Single mutations in a minibinder against a chitin-binding type-3 domain-containing protein

Target, a chitin-binding type-3 domain-containing protein or a portion of it: MLHGQFISGSVYLTTDGSGLPIREAAEPMPGAGYHTSLAYEQHDGAIWQVWTIVPDAGTAQDAALMLAQIQAGKLSDDDALKVPALFPRYEKGHVYAQGDRALWQGTLYKAISGHTATADDPTVDPQHWTKVVPSASGDTPAEWVSGESYAKGDRVTKYGQVYESLMDGNTIEPGTFGSESAWKQLTA

Starting minibinder, 66 residues: SELLKEILKNVFKRVFERDFRRVVDEDEVDDFFDSFDEDEDEDEILIEGFLDFLEEVLRRWRRWRR

Here is the predicted structure of the unmutated complex.
């Protein structure tokens, strides 16, 4: 049985009968992308081998980026605009879910609905992509409601756009043919 | 940005919990993130620096075990 002295986290072997007994432990099998780390602890009159399984640097880096991207996906639009570097670039052929965000030439876009991306970029596919924009004064207007009468200056959202009413008593649906006489589109 | 620093700090704690307390403390983690100027350093630089920091912490872990 080996004996040694435990000094500042290091074990120094002894051969003269001095020191504490060293209790060895079987090295575990770490798996791909991991390695083992050996340490020593002193307690109960002995020095104990302790094995830890540690990720390789690449494994840890990949996991950290994945976790950061998952957290970014849960952000509000306002917060997402603060961390565009955590979002993937737009990719033709990719299957997007509603609310997924993608970068195109430094601008962040959000999928309006789930779809497979067939357009060359989101600027030419407004049926599936809207530009992520900051909330005006922290407020996004409520969705237009069929049957509700709006006053001049009232704002609503429809089809991913913001409209402002041009008249009182407005029951016209924004974004439809001829609606320009009743609604001014405020977003591009 | 401060939000990116917050996200990356939380991720660091999730991935490397108690195992790294032996080789890096919370003050050193805070000092790393404080070394980036929000007005001058782009988020890509912060992300790259963070990945290098992870590699350095893991390198210290290997040295500590030897």
């Amino acid at each position: 049985m080996l004996h040694g002295q435990f000094i500042s986290g290091s074990v120094y072997l002894t051969t003269d009968g001095s020191g504490l007994p060293i209790r060895e432990a079987a090295e575990p099998m770490p798996g791909a992308g991991y390695h083992t780390s050996l340490a020593y602890e002193q307690h109960d009159g002995a020095i104990w081998q302790v094995w830890t399984i540690v990720p390789d640097a690449g494994t840890a880096q990949d996991a950290a980026l994945m976790l950061a991207q998952i957290q970014a996906g849960k952000l509000s639009d306002d917060d997402a605009l603060k961390v565009p570097a955590l979002f993937p670039r737009y990719e033709k052929g990719h299957v997007y879910a509603q609310g997924d965000r993608a970068l195109w030439q430094g601008t962040l876009y959000k999928a309006i609905s789930g779809h497979t991306a067939t357009a060359d970029d989101p600027t030419v596919d407004p049926q599936h992509w809207t530009k992520v924009v900051p909330s005006a004064s922290g407020d996004t207007p409520a969705e237009w409601v069929s049957g509700e009468s709006y006053a001049k200056g009232d704002r609503v959202t429809k089809y991913g756009q913001v409209y402002e009413s041009l008249m009182d008593g407005n029951t016209i649906e924004p974004g439809t043919f001829g609606s320009e006489s009743a609604w001014k589109q405020l977003t591009a | 940005s401060e939000l990116l620093k917050e996200i990356l700090k939380n991720v660091f704690k999730r991935v490397f919990e108690r195992d790294f307390r032996r080789v890096v403390d919370e003050d050193e983690v805070d000092d790393f993130f404080d070394s980036f100027d929000e007005d001058e350093d782009e988020d890509e630089i912060l992300i790259e620096g963070f990945l290098d920091f992870l590699e350095e912490v893991l390198r210290r872990w290997r040295r500590w075990r030897r």

The site is a mostly helical, largely nonpolar surface, where target A57, A64, A68 and A85 lie among L65, L67, V83 and L86. Binder helix 1 covers target residues from A64 to L86, while helix 3 runs from target A85 past Q61 to strands carrying H35, T52 and V54. All structures and changes in binding described here are computed predictions, not experimental measurements. Each design adds one binder mutation to the working design, the best sequence up to that point.

D43->Q, in helix 3, makes the modelled interaction stronger. The aspartate only grazes target residues K82 to A85, whereas the glutamine hydrogen bonds to the backbone of K82 and A85 and rests against V83 and A85. A longer, neutral side chain that can donate hydrogen bonds probably suits this exposed backbone. Although binder E44 loses its packing against target A85, Q43 enters the working design.

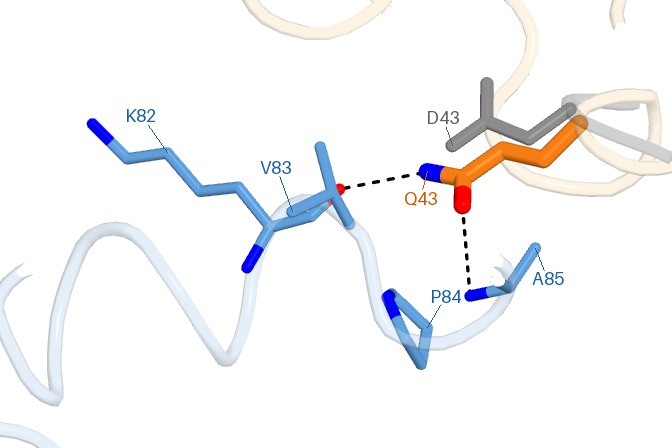
Binder D43->Q beside target K82, V83, P84 and A85, with the old side chain gray, the new one orange and target residues blue. Dashes in these pictures mark polar contacts in a single prediction; the text follows the consensus of the predictions, so the two can differ.

With L54->A, also in helix 3, the modelled interaction gets much weaker. The leucine lies against target Q61, and the alanine design cannot be placed reliably on the target. The lost nonpolar bulk may support both the interface and the binder's own fold, and L54 is retained.

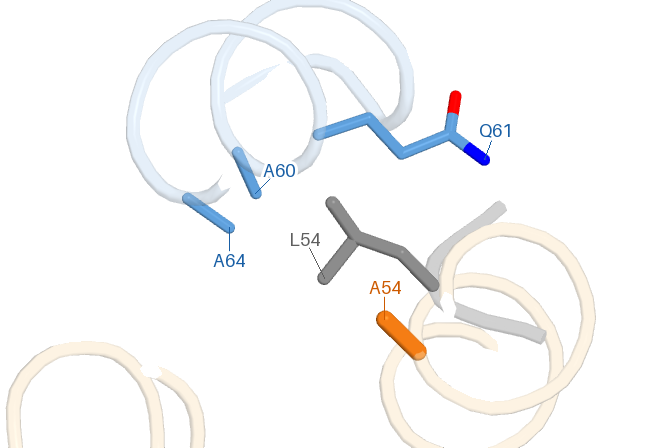
Binder L54->A with target A60, Q61 and A64.

V15->Y, in helix 1, strengthens the modelled interaction. The valine contacts target A64; the tyrosine instead meets L67, and binder F16 takes up the contact with A64. The larger side chain and its neighbour plausibly cover more of this nonpolar helix face. Y15 is carried forward.

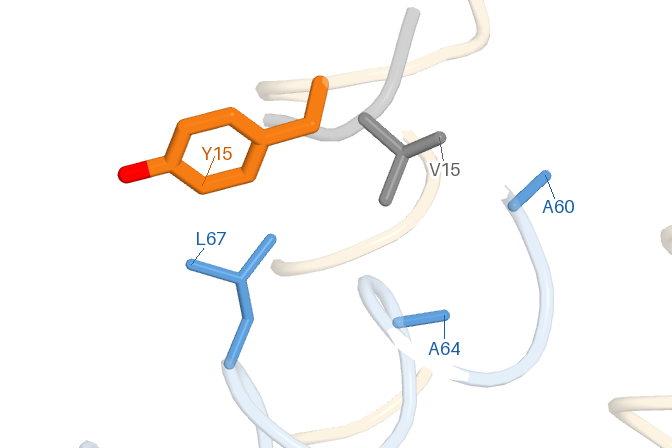
Binder V15->Y near target A60, A64 and L67.

The modelled interaction weakens with L58->R in helix 3. The arginine keeps the leucine's contact with target A57 and adds D56, while binder F16 gains target A60 and binder R65 loses target A39. Placing a charge against a nonpolar patch may cost more than the nearby aspartate repays, so the leucine stays.

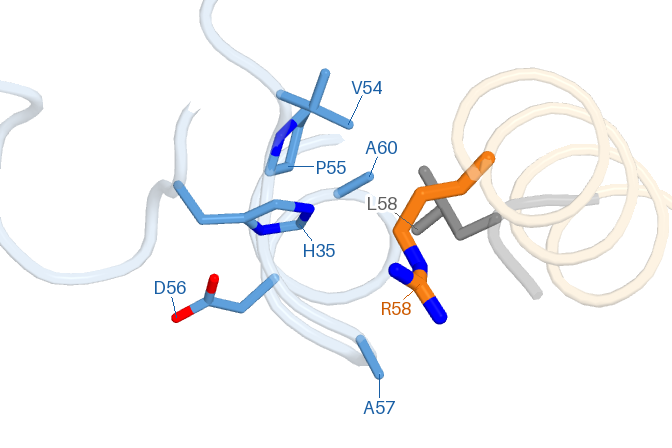
Binder L58->R with target H35, V54, P55, D56, A57 and A60.

V11->L, in helix 1, leaves the modelled interaction much weaker and is discarded. Both side chains contact target A64, L67 and A68, but binder I7 now loses A68, and binder N10 loses its hydrogen bond to target Q71. The extra carbon probably holds the two helices apart at a close-fitting spot.

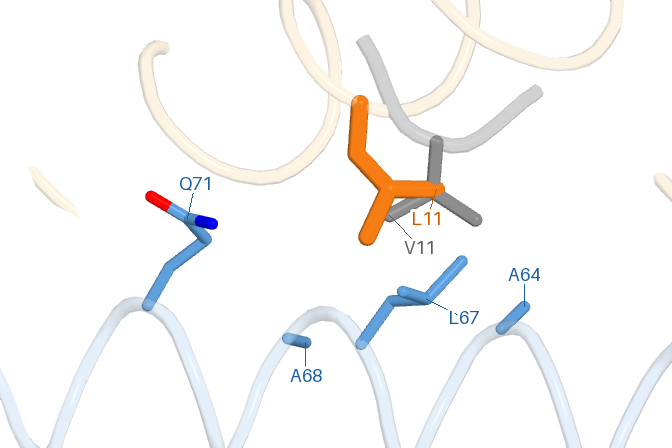
Binder V11->L facing target A64, L67, A68 and Q71.

L51->T, in helix 3, greatly weakens the modelled interaction. Threonine preserves the backbone hydrogen bond and packing with target Q61 and also touches L65. Further along the helix, however, binder L54 and R65 lose their current contacts with target A60 and A39, respectively. A shorter, polar, beta-branched residue may change how the helix sits, and L51 is kept.

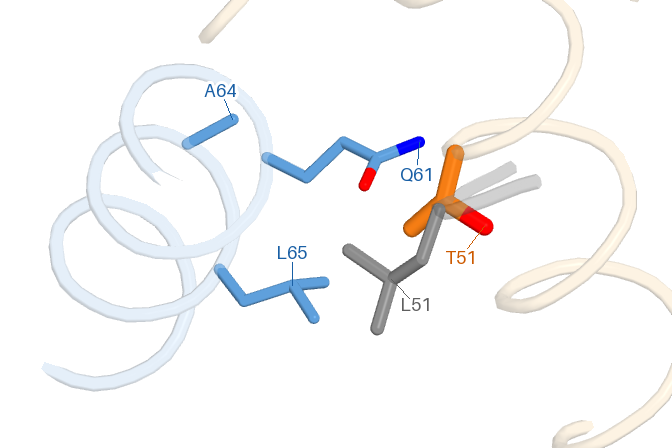
Binder L51->T with target Q61, A64 and L65.

Back in helix 1, V11->N gives a weaker modelled interaction. Asparagine keeps target L67 but gives up A64 and A68, and it hydrogen bonds to target Q71 as binder N10 ceases to. Binder L54 also gains contact with target Q61. Taken with the leucine result, this suggests that position 11 needs to be both compact and nonpolar, and valine remains.

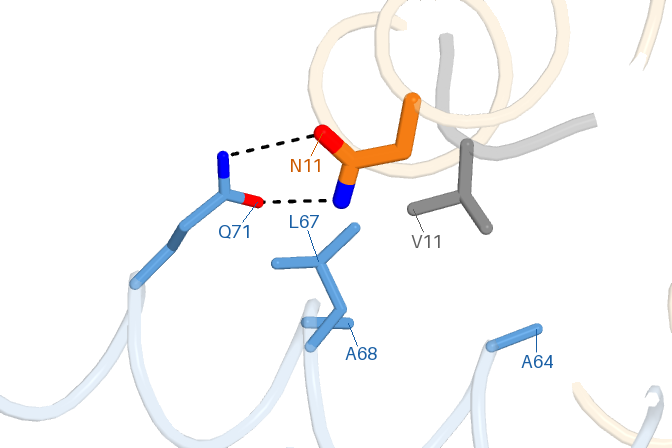
Binder V11->N facing target A64, L67, A68 and Q71.

I47->W, in helix 3, makes the modelled interaction far weaker and is not adopted. The isoleucine sits against target A85, while the tryptophan design has no dependable predicted placement. The indole ring may be too large for the space, though there are no reliable contacts to confirm this.

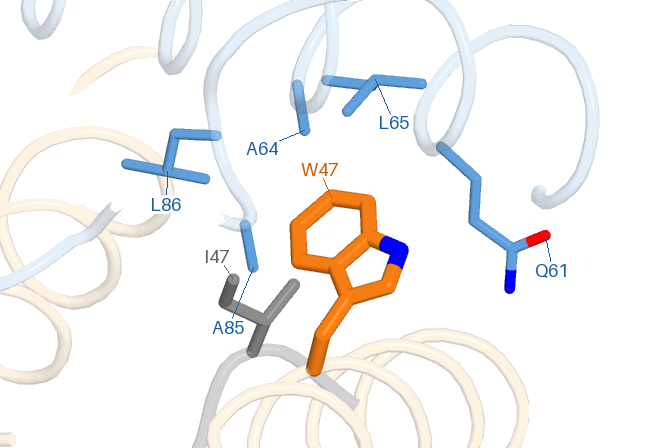
Binder I47->W with target Q61, A64, L65, A85 and L86.

After E55->Y in helix 3, the modelled interaction is much weaker. Tyrosine retains the glutamate's contact with target A57 and adds Q61, and binder R62 comes to rest on target H35. The only contact lost is the hydrogen bond from binder N10 to target Q71, which does not readily explain so large a drop. E55 stays.

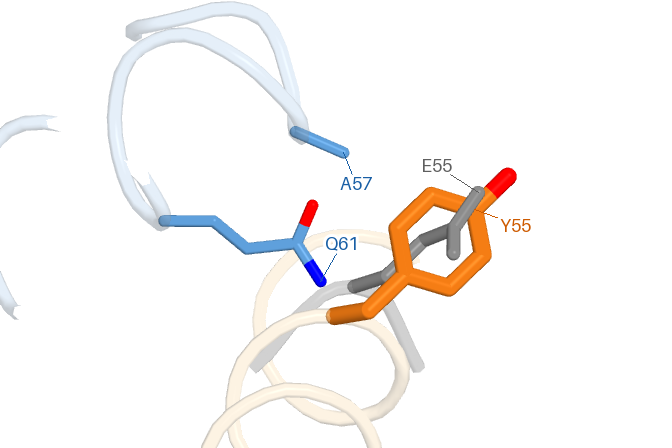
Binder E55->Y beside target A57 and Q61.

L3->H, near the start of helix 1, sharply weakens the modelled interaction. Leucine nestles against target D79, K82 and V83, and with histidine the binder's position becomes uncertain. A polar ring probably substitutes poorly for an aliphatic group against V83 and the hydrocarbon part of K82. The working design keeps L3.

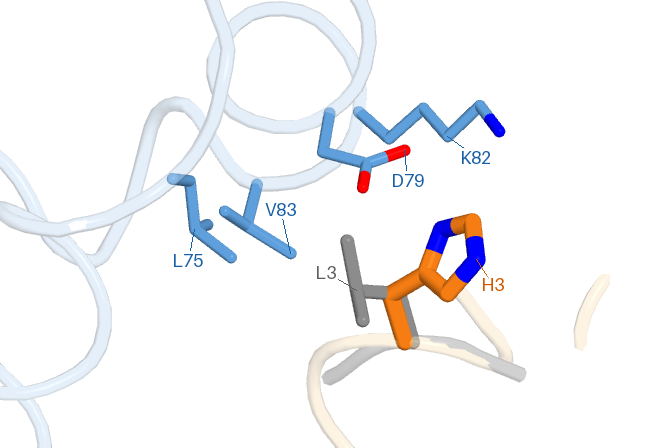
Binder L3->H, with the variant laid onto the earlier design's pose, near target L75, D79, K82 and V83.

R65->L, at the end of helix 3, leaves the modelled interaction essentially unchanged. The arginine hydrogen bonds to the backbone of target L38 and contacts A39, whereas leucine lies against T52. Binder R62 also gains target H35, and binder L54 loses target A60. These exchanges appear to balance, and the mutation is not kept.

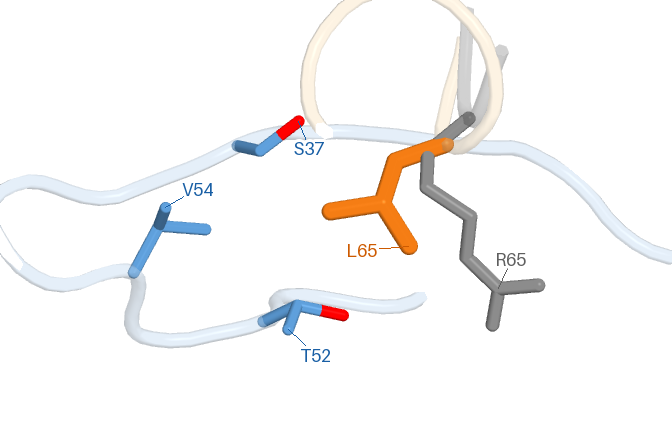
Binder R65->L, with the old binder laid onto the new pose, near target S37, T52 and V54.

With R65->N, the modelled interaction is again about the same. The short asparagine only brushes target S37, L38 and A39, and binder N10 loses its hydrogen bond to target Q71. Arginine remains, but the tolerance of such different residues suggests that its contacts contribute little at this stage.

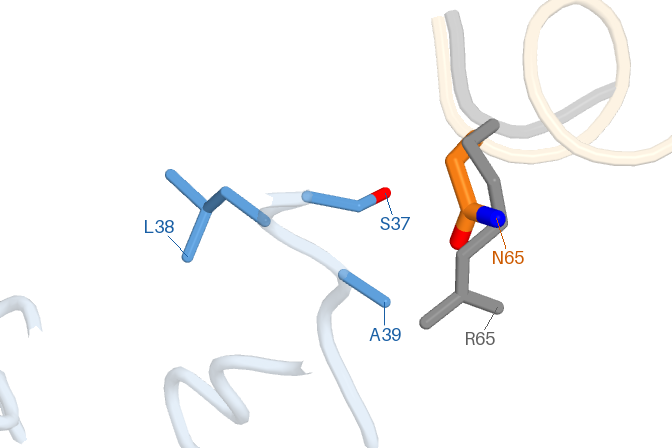
Binder R65->N beside target S37, L38 and A39.

R62->E, in helix 3, yields a stronger modelled interaction. In the working design the arginine has no consistent target partner, while glutamate both hydrogen bonds to and lies against target H35. Binder R65 also trades its contact with target A39 for a hydrogen bond to the backbone of S37. A carboxylate can accept a hydrogen bond from histidine and probably suits it better than a positive charge does. E62 joins the working design.

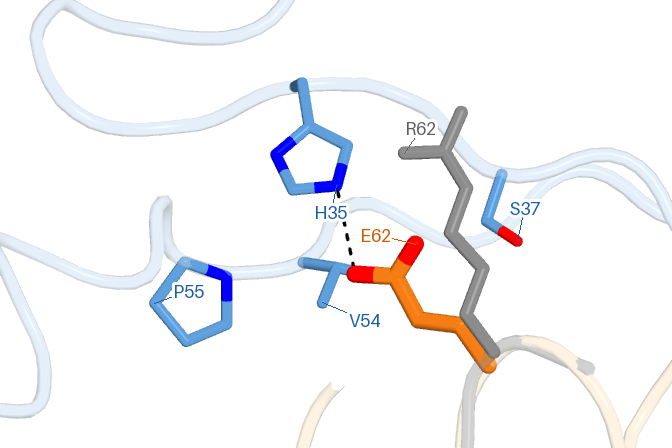
Binder R62->E, with the old binder laid onto the new pose, near target H35, S37, V54 and P55.

The modelled interaction holds steady with Y15->L in helix 1. Leucine contacts target A63 and A64 as well as the tyrosine's partner, L67, while binder F16 loses A64. Either residue seems to cover this patch better than the original valine, which points to reach more than to aromatic character. Y15 is retained.

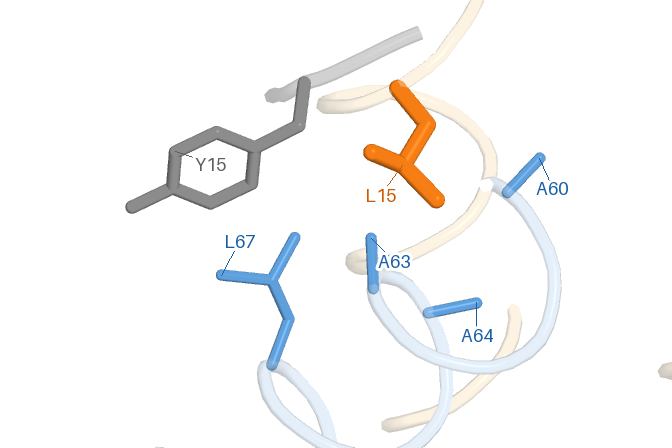
Binder Y15->L with target A60, A63, A64 and L67.

I47->Y, in helix 3, produces a much weaker modelled interaction and is dropped. Tyrosine contacts target L65 in place of A85, and binder Q43 also loses its packing against A85. Together with the tryptophan result, this suggests that large aromatic rings do not fit where the isoleucine sits.

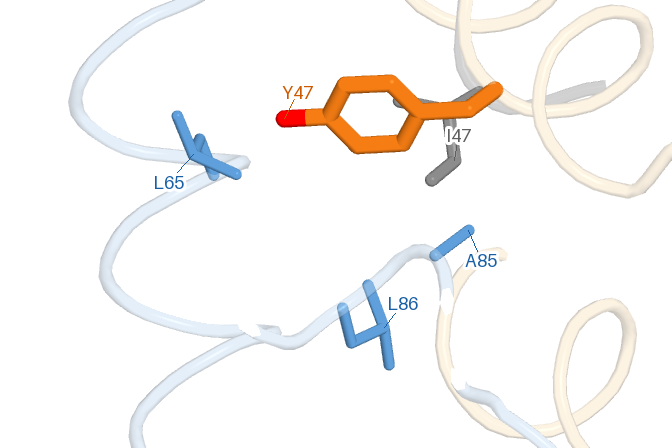
Binder I47->Y near target L65, A85 and L86.

E44->I, in helix 3, makes no appreciable difference to the modelled interaction. Glutamate and isoleucine each only skim target A85, so the added nonpolar surface probably has little to cover. E44 stays.

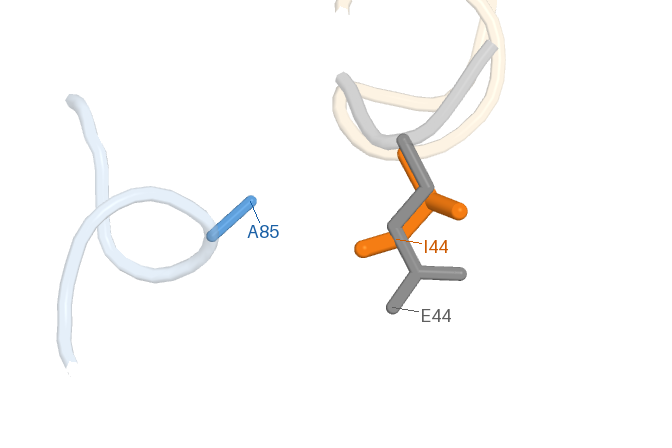
Binder E44->I beside target A85.

The best design overall carries D43->Q/V15->Y/R62->E. Its modelled interaction is much stronger than that of the starting design, and its interface is predicted with confidence.

Final sequence: SELLKEILKNVFKRYFERDFRRVVDEDEVDDFFDSFDEDEDEQEILIEGFLDFLEEVLRRWERWRR

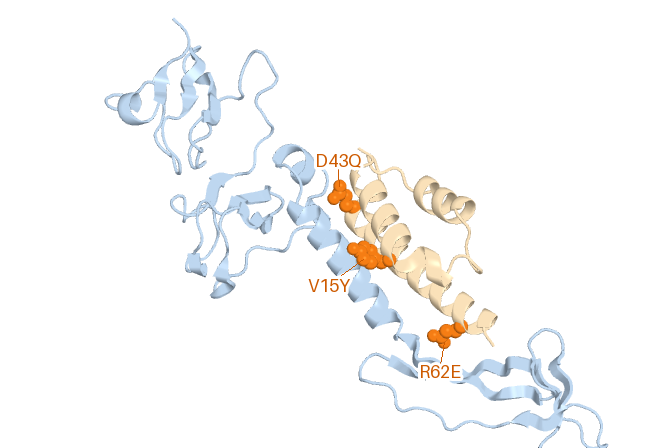
The whole final complex, with the target pale blue, the binder pale orange and the side chains changed by D43->Q/V15->Y/R62->E as orange spheres.

Against this target, the predictions favor a closely fitted aliphatic core. Binder L3 lies by target V83, V11 by A64, L67 and A68, I47 by A85, and L51 and L54 by Q61 and A60. Binder L4, I7, F16 and W61 also make contact, though no mutation tests them. Around this core, the predictions favor a glutamine at binder position 43 to bond with the backbone of target K82 and A85, a tyrosine or leucine at 15 to reach target L67, and a glutamate at 62 to pair with target H35. Binder positions 44 and 65 tolerate the replacements tried. The changes to avoid, all predicted to weaken binding, are extra bulk at binder position 11, large aromatic rings at 47 or 55, truncation at 54, and polar or charged residues at 3, 11, 51 or 58.